Biochemist: The target is an excinuclease ATPase subunit from an unclassified Brevundimonas, possibly a single domain of it.

Target sequence: MKPGILVTGVVLSAALLAAPTTPMAAAPADEVTIHEIANVLERPEYASQLEGVTFYFGDAPHPRVARRIEADATTSQRSRRFGRSAEESCQWVMLSALIRLKNQTLANGGNAVINVRSNWDNVEWSSRTQYKCSAGFLMAGVALKGDMVSLR

Starting minibinder: DNDDDDEDSSRRRQRKLRILFELDNAFGRILKRLSEELGLSDEEKEELIEAFDKFMDAFWNLGNDDDDDDAQ

Predicted structure:
């Protein structure tokens, strides 16, 4: 009894040299996330810093405008993220942007900001309930646009 | 007024934010790699973070920009 061993077709060298080195994919492309406005406004320690001005987001209904102070007022804010989660940092910088709009409105004799919307990268994004925030490694950023007014 | 600087100022400020986020994300990747390859202590990482934070603050404050400061 003679077992036949047939070993054929092993081509080992050249095919192994063709493996390309593929660079790792870049960090996730989506740096902007969507967040709930209520998570900022319903925190008592944040709401207390916004007294004197009422904010109306997007096309939310509001009382009649008695005086228009400035249409399309903008603010762009960043905050340090060090020691905070992305969500906490976004809430903080959203509060910072709202405080800036509040202070500008009060300084000009207004009591409200209407049609408040996100303006990240100068692209308007309107929602009654949500805002855009970018959270990086050590910072978060929010951009807002809105109309400073006096309401009846 | 005959000046359209308000819109230009907003665009300049948002360009600064965009650049800062690019630098911040790159710094995060570099710090992670340095930590892994060099075995950085928590104190050494913190020193690098503080230096980078100072750089970001300096960059953020460049130019005349009256949209600064989130008061508490």
């Amino acid at each position: 009894m003679k077992p036949g061993i047939l070993v054929t077709g092993v081509v080992l060298s050249a095919a192994l040299l063709a493996a390309p080195t593929t660079p790792m994919a870049a960090a996730p492309a989506d740096e902007v996330t969507i967040h709930e406005i209520a998570n900022v406004l319903e925190r008592p320690e944040y709401a207390s810093q916004l007294e004197g001005v009422t904010f109306y987001f997007g096309d939310a209904p509001h009382p009649r405008v008695a005086r228009r102070i400035e249409a399309d007022a903008t603010t762009s804010q960043r905050s340090r993220r060090f020691g905070r989660s992305a969500e906490e940092s976004c809430q903080w910088v959203m509060l910072s942007a709202l405080i800036r709009l509040k202070n500008q409105t009060l300084a000009n004799g207004g009591n409200a900001v209407i049609n408040v919307r996100s303006n990240w990268d100068n692209v308007e994004w309107s929602s009654r309930t949500q805002y855009k925030c970018s959270a990086g490694f050590l910072m978060a950023g929010v951009a807002l646009k809105g109309d400073m007014v006096s309401l009846r | 007024d005959n000046d359209d600087d308000d819109e230009d100022s907003s665009r300049r400020r948002q360009r600064k934010l965009r650049i800062l986020f690019e630098l911040d994300n790159a710094f995060g990747r570099i710090l992670k790699r340095l930590s892994e390859e060099l075995g950085l202590s928590d104190e050494e990482k913190e020193e690098l973070i503080e230096a980078f934070d100072k750089f970001m603050d300096a960059f953020w404050n460049l130019g005349n920009d009256d949209d600064d400061d989130d008061a508490q």

Structural biologist: Every structure and every effect on binding here is a computational prediction, not a measurement.

Biochemist: Does changing the binder's aspartate 67 to glycine and aspartate 70 to glutamate weaken or strengthen its grip?

Structural biologist: Neither, the predicted grip is essentially unchanged. In the binder's tail, Gly67 gives up hydrogen bonds to the target's Thr75, Ser76 and Gln77 and a salt bridge to Arg100, while Glu70 loses a hydrogen bond to Ser96. The binder's Asp69 now pairs with Arg100, perhaps compensating. The starting design remains the running best.

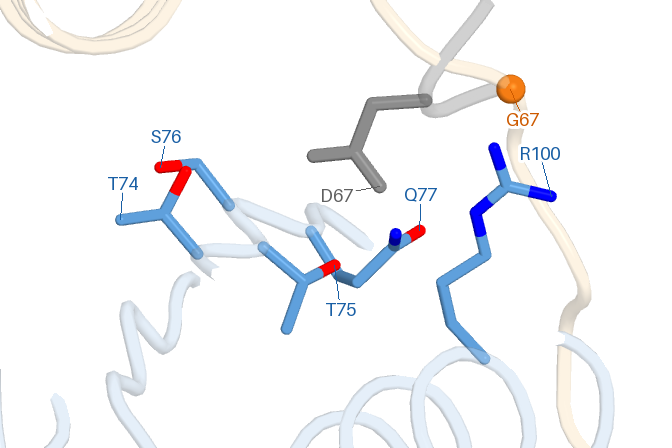
Aspartate 67 to glycine near the target's Thr75, Gln77 and Arg100, with the old side chain gray, the new orange and target residues blue. Each close-up shows one of several predicted models, with close polar atoms joined by dashes; the discussion ignores those that don't recur across predictions.

Biochemist: Does binding survive leucine 17 to isoleucine with leucine 31 to tyrosine intact?

Structural biologist: No, it is predicted to weaken. Both lie in the binder's first helix. Ile17 keeps the target's Trp120 but trades Arg78 for Ser76, while Tyr31 meets Phe137 as leucine did. Either change could be responsible.

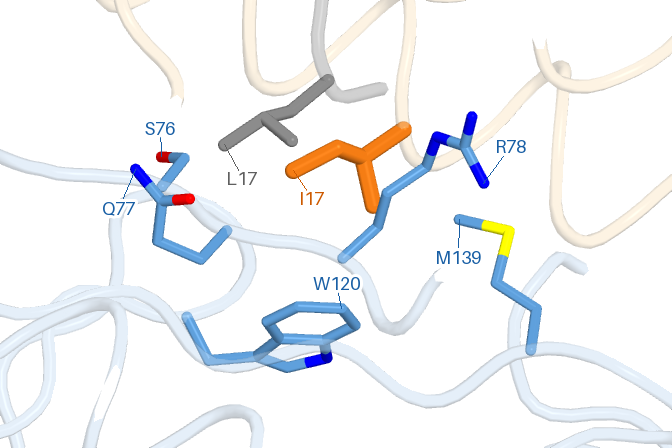
Leucine 17 to isoleucine beside the target's Ser76, Arg78 and Trp120.

Biochemist: How do leucine 20 to isoleucine and leucine 31 to tyrosine affect the thermodynamic favourability of binding?

Structural biologist: It is predicted to go down. Ile20, also in the first helix, retains the target's Met139, and Tyr31 retains Phe137, so their contacts explain little. Tyr31 recurs in both losses, which makes it a suspect without proving the case.

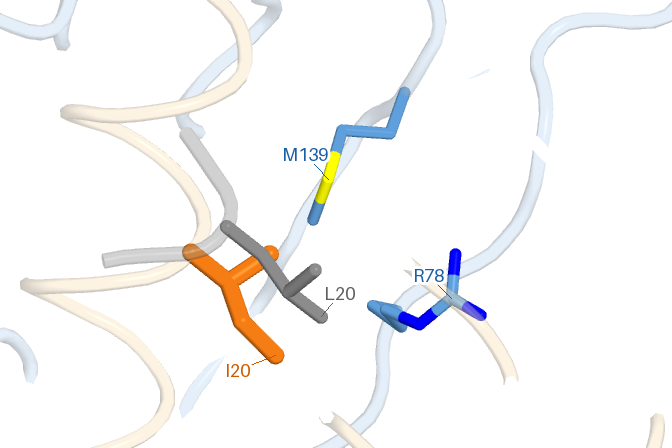
Leucine 20 to isoleucine near the target's Arg78 and Met139.

Biochemist: What do serine 10 to methionine and leucine 17 to valine do to the grip?

Structural biologist: They weaken it, by prediction. Met10, early in the first helix, only grazes the target's Thr74, much like serine. Val17 swaps Arg78 for Ser76, and the binder's Gln14 loses backbone partners at the target's Asn119 and Asp121. Valine and isoleucine both branch near the backbone, which may suit position 17 poorly.

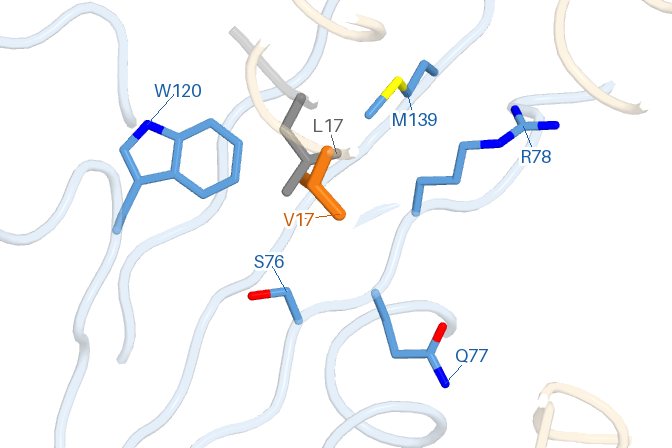
Leucine 17 to valine beside the target's Ser76, Arg78 and Trp120.

Biochemist: Does binding withstand phenylalanine 27 to tyrosine and leucine 31 to methionine?

Structural biologist: Yes, it is predicted to stay intact. Both first-helix residues still lie against the target's Phe137, though Tyr27 lets go of Leu138. This greasy loop seems to accept other large, mostly nonpolar partners. The running best stays.

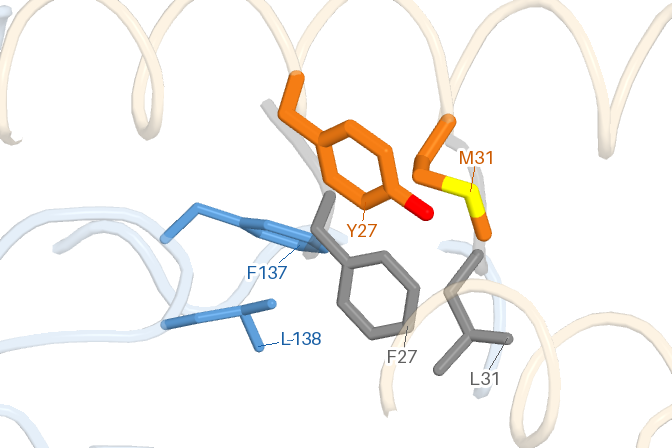
Phenylalanine 27 to tyrosine and leucine 31 to methionine at the target's Phe137 and Leu138.

Biochemist: Is binding more or less favourable with tryptophan 60 to isoleucine and aspartate 67 to leucine?

Structural biologist: It is predicted to be unaffected. Ile60, in the second helix, still touches the target's Arg78. Leu67 exchanges aspartate's polar network for contact with Ser76 and a backbone hydrogen bond to Arg78, while the binder's Asp66 takes over the Arg100 salt bridge. The tail's acids appear able to cover for one another.

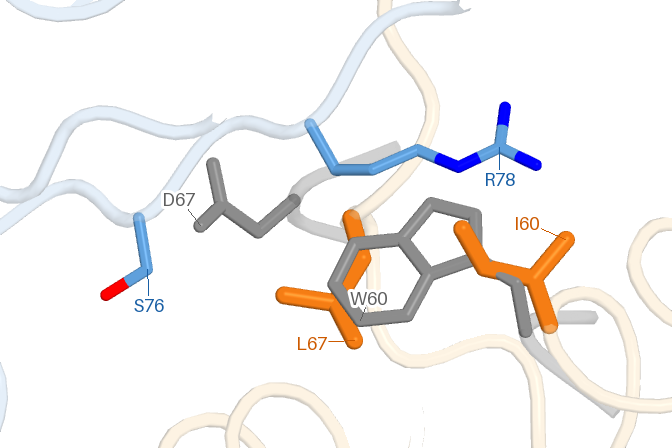
Aspartate 67 to leucine and tryptophan 60 to isoleucine near the target's Ser76 and Arg78, with the old binder laid onto the new pose.

Biochemist: Do arginine 18 to lysine and glutamate 46 to tryptophan loosen or tighten the grip?

Structural biologist: Neither, in the prediction. Lys18, in the first helix, preserves the positive charge and the salt bridge to the target's Asp121. Trp46, in the second, merely brushes Phe82, as glutamate did, so its bulk finds little use.

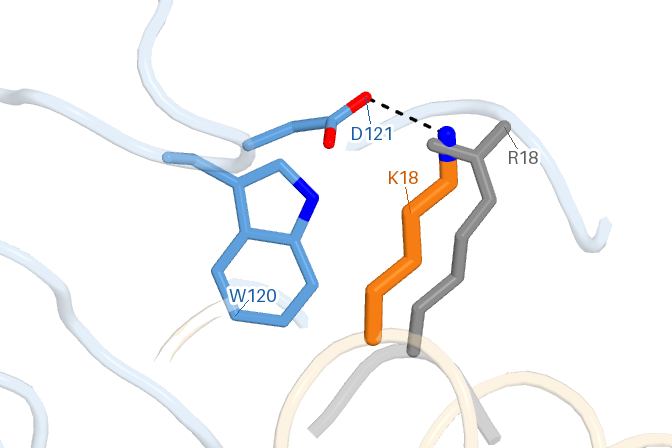
Arginine 18 to lysine beside the target's Trp120 and Asp121.

Biochemist: Does binding survive glutamine 14 to lysine with arginine 18 to methionine?

Structural biologist: It is predicted to weaken. From the first helix, Gln14 hydrogen-bonds to the target's backbone at Asn119, Asp121 and Asn122, whereas Lys14 holds only Asn122. Met18 touches Trp120 and Asp121 but cannot form a salt bridge. Losing these polar links plausibly explains the drop.

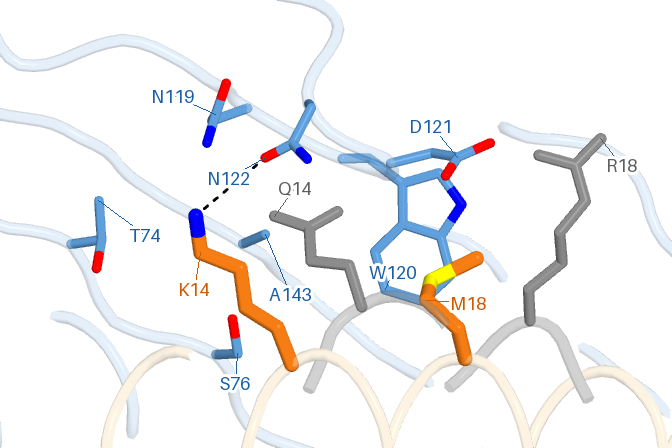
Glutamine 14 to lysine and arginine 18 to methionine at the target's Asn119, Trp120, Asp121 and Asn122.

Biochemist: How does favourability respond to phenylalanine 27 to glycine and aspartate 57 to glutamine?

Structural biologist: The computed favourability goes down. Gly27 has no side chain to cover the target's Phe137 and Leu138, and glycine tends to destabilise helices. Neutral Gln57, in the second helix, rests against Arg80 but forfeits the Arg78 salt bridge. Either loss could matter.

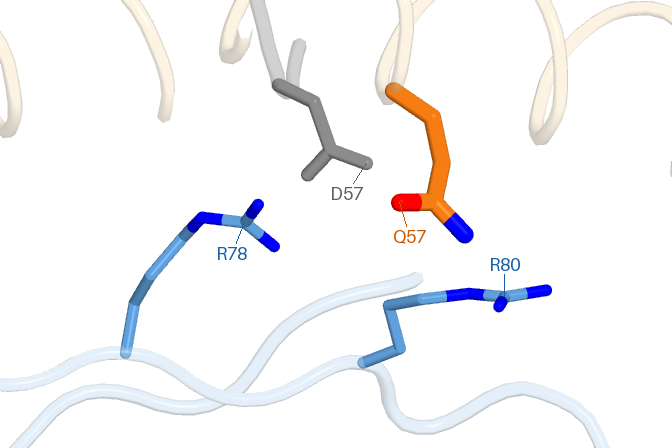
Aspartate 57 to glutamine near the target's Arg78 and Arg80.

Biochemist: Is the grip weaker or stronger with phenylalanine 21 to histidine and aspartate 68 to tyrosine?

Structural biologist: The predicted grip is about the same. Midway along the first helix, Phe21 spans the target's Trp120, Ser134 to Gly136 and Met139 to Gly141. His21 keeps just Trp120 and Ser134, hydrogen-bonding to the latter. In the tail, Tyr68 leans on Arg100, which aspartate scarcely reached. Gains and losses may cancel.

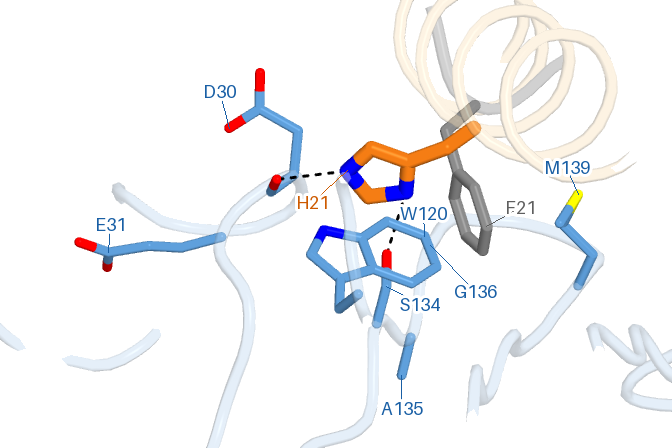
Phenylalanine 21 to histidine near the target's Trp120, Ser134 and Met139.

Biochemist: Does binding hold up under aspartate 53 to methionine and aspartate 70 to isoleucine?

Structural biologist: Yes, and it is predicted to improve. Asp53, in the second helix, hardly engages the target, whereas Met53 lies against Arg80 and Phe82. In the tail, Ile70 trades the Ser96 hydrogen bond for a backbone one to Gln77 and nestles among the target's Gln77, Ser96, Ile99 and Arg100. The added nonpolar contact probably helps, though neither change is isolated. Both carry forward into the new running best.

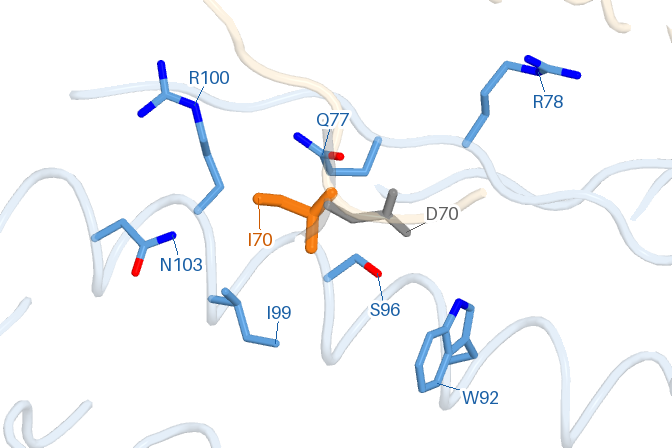
Aspartate 70 to isoleucine among the target's Gln77, Ser96, Ile99 and Arg100.

Biochemist: What happens to favourability with arginine 11 to glutamate and leucine 17 to phenylalanine?

Structural biologist: It is unaffected, as modelled. In the first helix, Glu11 makes a backbone hydrogen bond to the target's Asn122, which arginine only skimmed. Phe17 leaves Arg78 but keeps Trp120 and reaches Ser76, Gln77 and Gly141 to Ala143. Meanwhile the binder's Arg13 loses Ser76, perhaps offsetting that broader footprint. Neither change is kept.

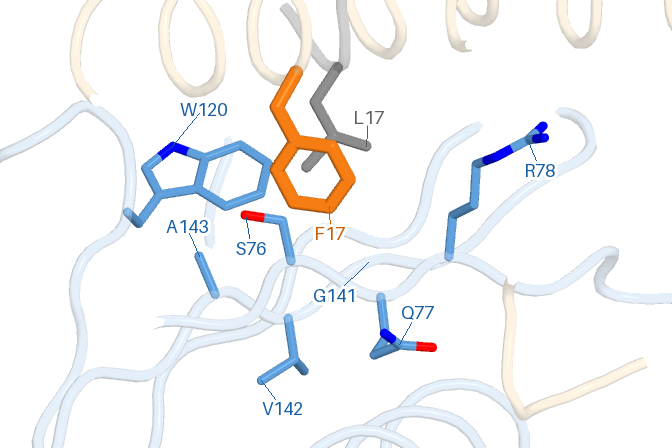
Leucine 17 to phenylalanine among the target's Ser76, Trp120, Val142 and Ala143.

Biochemist: Do serine 10 to leucine and glutamine 14 to isoleucine weaken or strengthen the grip?

Structural biologist: They are predicted to weaken it. Leu10 makes closer contact with the target's Thr74, and Ile14 meets Asp121, Asn122 and Ala143. Isoleucine's side chain cannot replace glutamine's hydrogen bonds to the backbone of Asn119 and Asp121, however, which may contribute.

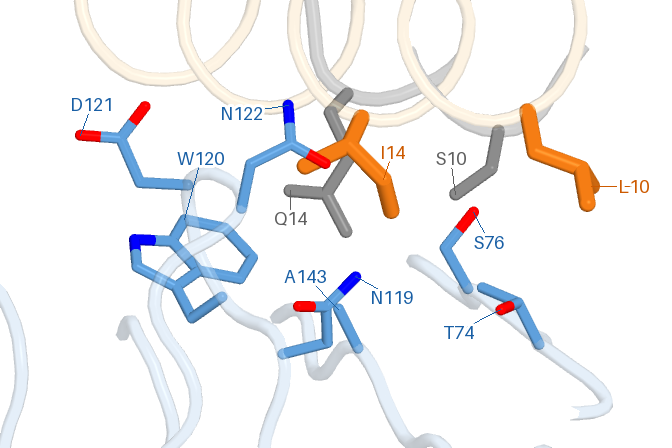
Glutamine 14 to isoleucine and serine 10 to leucine near the target's Thr74, Asp121, Asn122 and Ala143.

Biochemist: Does binding survive phenylalanine 21 to leucine and alanine 71 to phenylalanine intact?

Structural biologist: Yes, and the prediction improves. Leu21 keeps the target's Trp120, Ser134, Met139 and Ala140 while releasing Gly136 and Gly141. In the tail, Ala71 touches only Ser79, whereas Phe71 settles against Trp92, Leu95, Ser96 and Ile99 on the target's helix. Covering that hydrophobic patch is an attractive explanation, but the changes come together. Both join the running best.

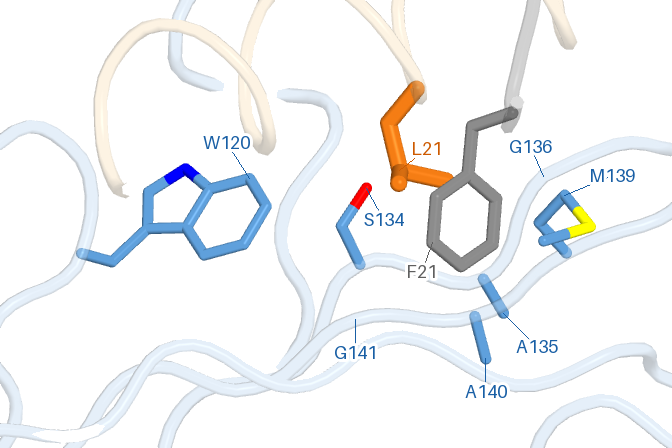
Phenylalanine 21 to leucine among the target's Trp120, Ser134, Met139 and Ala140.

Biochemist: How is favourability affected by glutamine 14 to methionine and glutamate 22 to asparagine?

Structural biologist: It is predicted to hold level. Met14 loses the hydrogen bond to the target's Asp121 but retains contact with Trp120, Asp121 and Asn122, so hydrogen bonding here seems dispensable in this design. Asn22, in the same helix, just skirts the target's Pro28 to Asp30, where glutamate had no lasting contact. The running best stands.

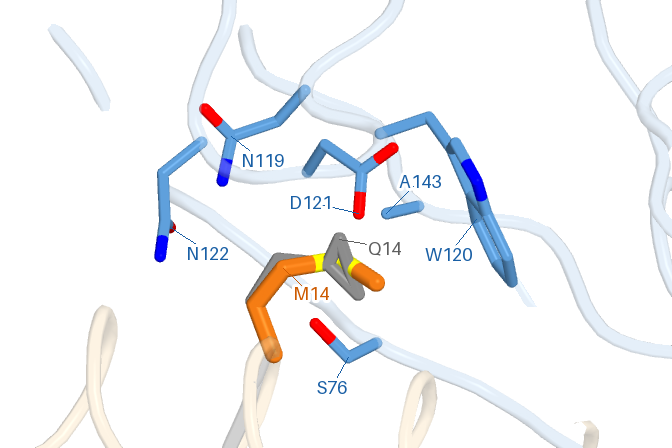
Glutamine 14 to methionine beside the target's Trp120, Asp121 and Asn122.

Biochemist: And the grip with aspartate 68 to tryptophan and isoleucine 70 to arginine?

Structural biologist: It is predicted to weaken. Neither new tail residue stays in touch with the target, so their predecessors' links to Gln77, Ser96, Ile99 and Arg100 vanish, and the binder's Phe71 slips off Leu95 and Ser96. Placing a positive charge near the target's Arg100 may help dislodge the tail.

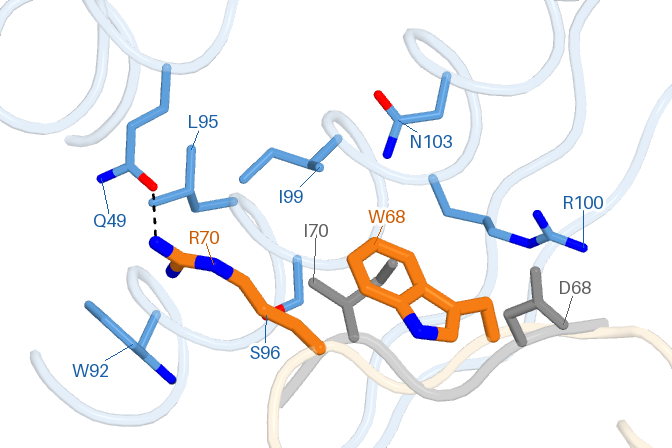
Isoleucine 70 to arginine and aspartate 68 to tryptophan near the target's Ser96, Ile99 and Arg100.

Biochemist: Which design is best overall?

Structural biologist: The one carrying Leu21, Met53, Ile70 and Phe71. It is predicted to bind far better than the start, with a confidently modelled interface.

Final sequence: DNDDDDEDSSRRRQRKLRILLELDNAFGRILKRLSEELGLSDEEKEELIEAFMKFMDAFWNLGNDDDDDIFQ

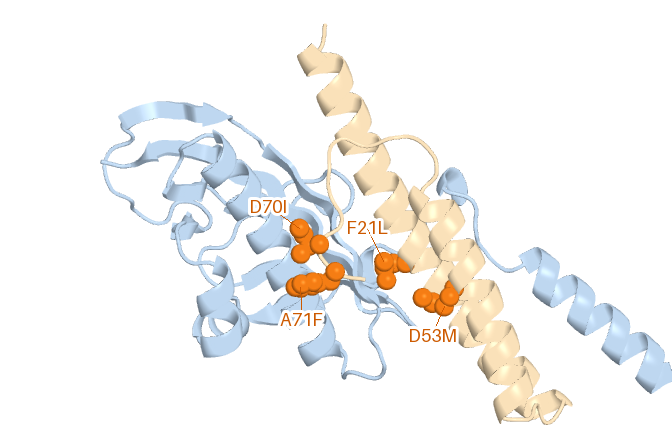
The whole final complex, with the target pale blue, the binder pale orange and side chains that differ from the start as orange spheres.

Biochemist: What does this target want from a binder?

Structural biologist: The predictions favour hydrophobic coverage held by polar anchors, though paired changes leave individual credit uncertain. In the first helix, they favour leucine or phenylalanine at 17 and leucine at 21 against the target's Trp120, and large nonpolar residues at 27 and 31 against Phe137. Asp24, never varied, hydrogen-bonds to that loop's backbone. The target's Asp121 loop suits glutamine or methionine at binder position 14 and a positive charge at 18.

In the second helix, they favour Met53 and Asp57 facing the target's Arg78 and Arg80. In the tail, they favour Ile70 and Phe71 against the target's helix from Trp92 to Arg100, with an acid nearby for Arg100.

They argue against isoleucine or valine at 17, lysine or isoleucine at 14, tyrosine at 31, glycine at 27, arginine at 70 with tryptophan at 68, and removing the charges at 18 or 57.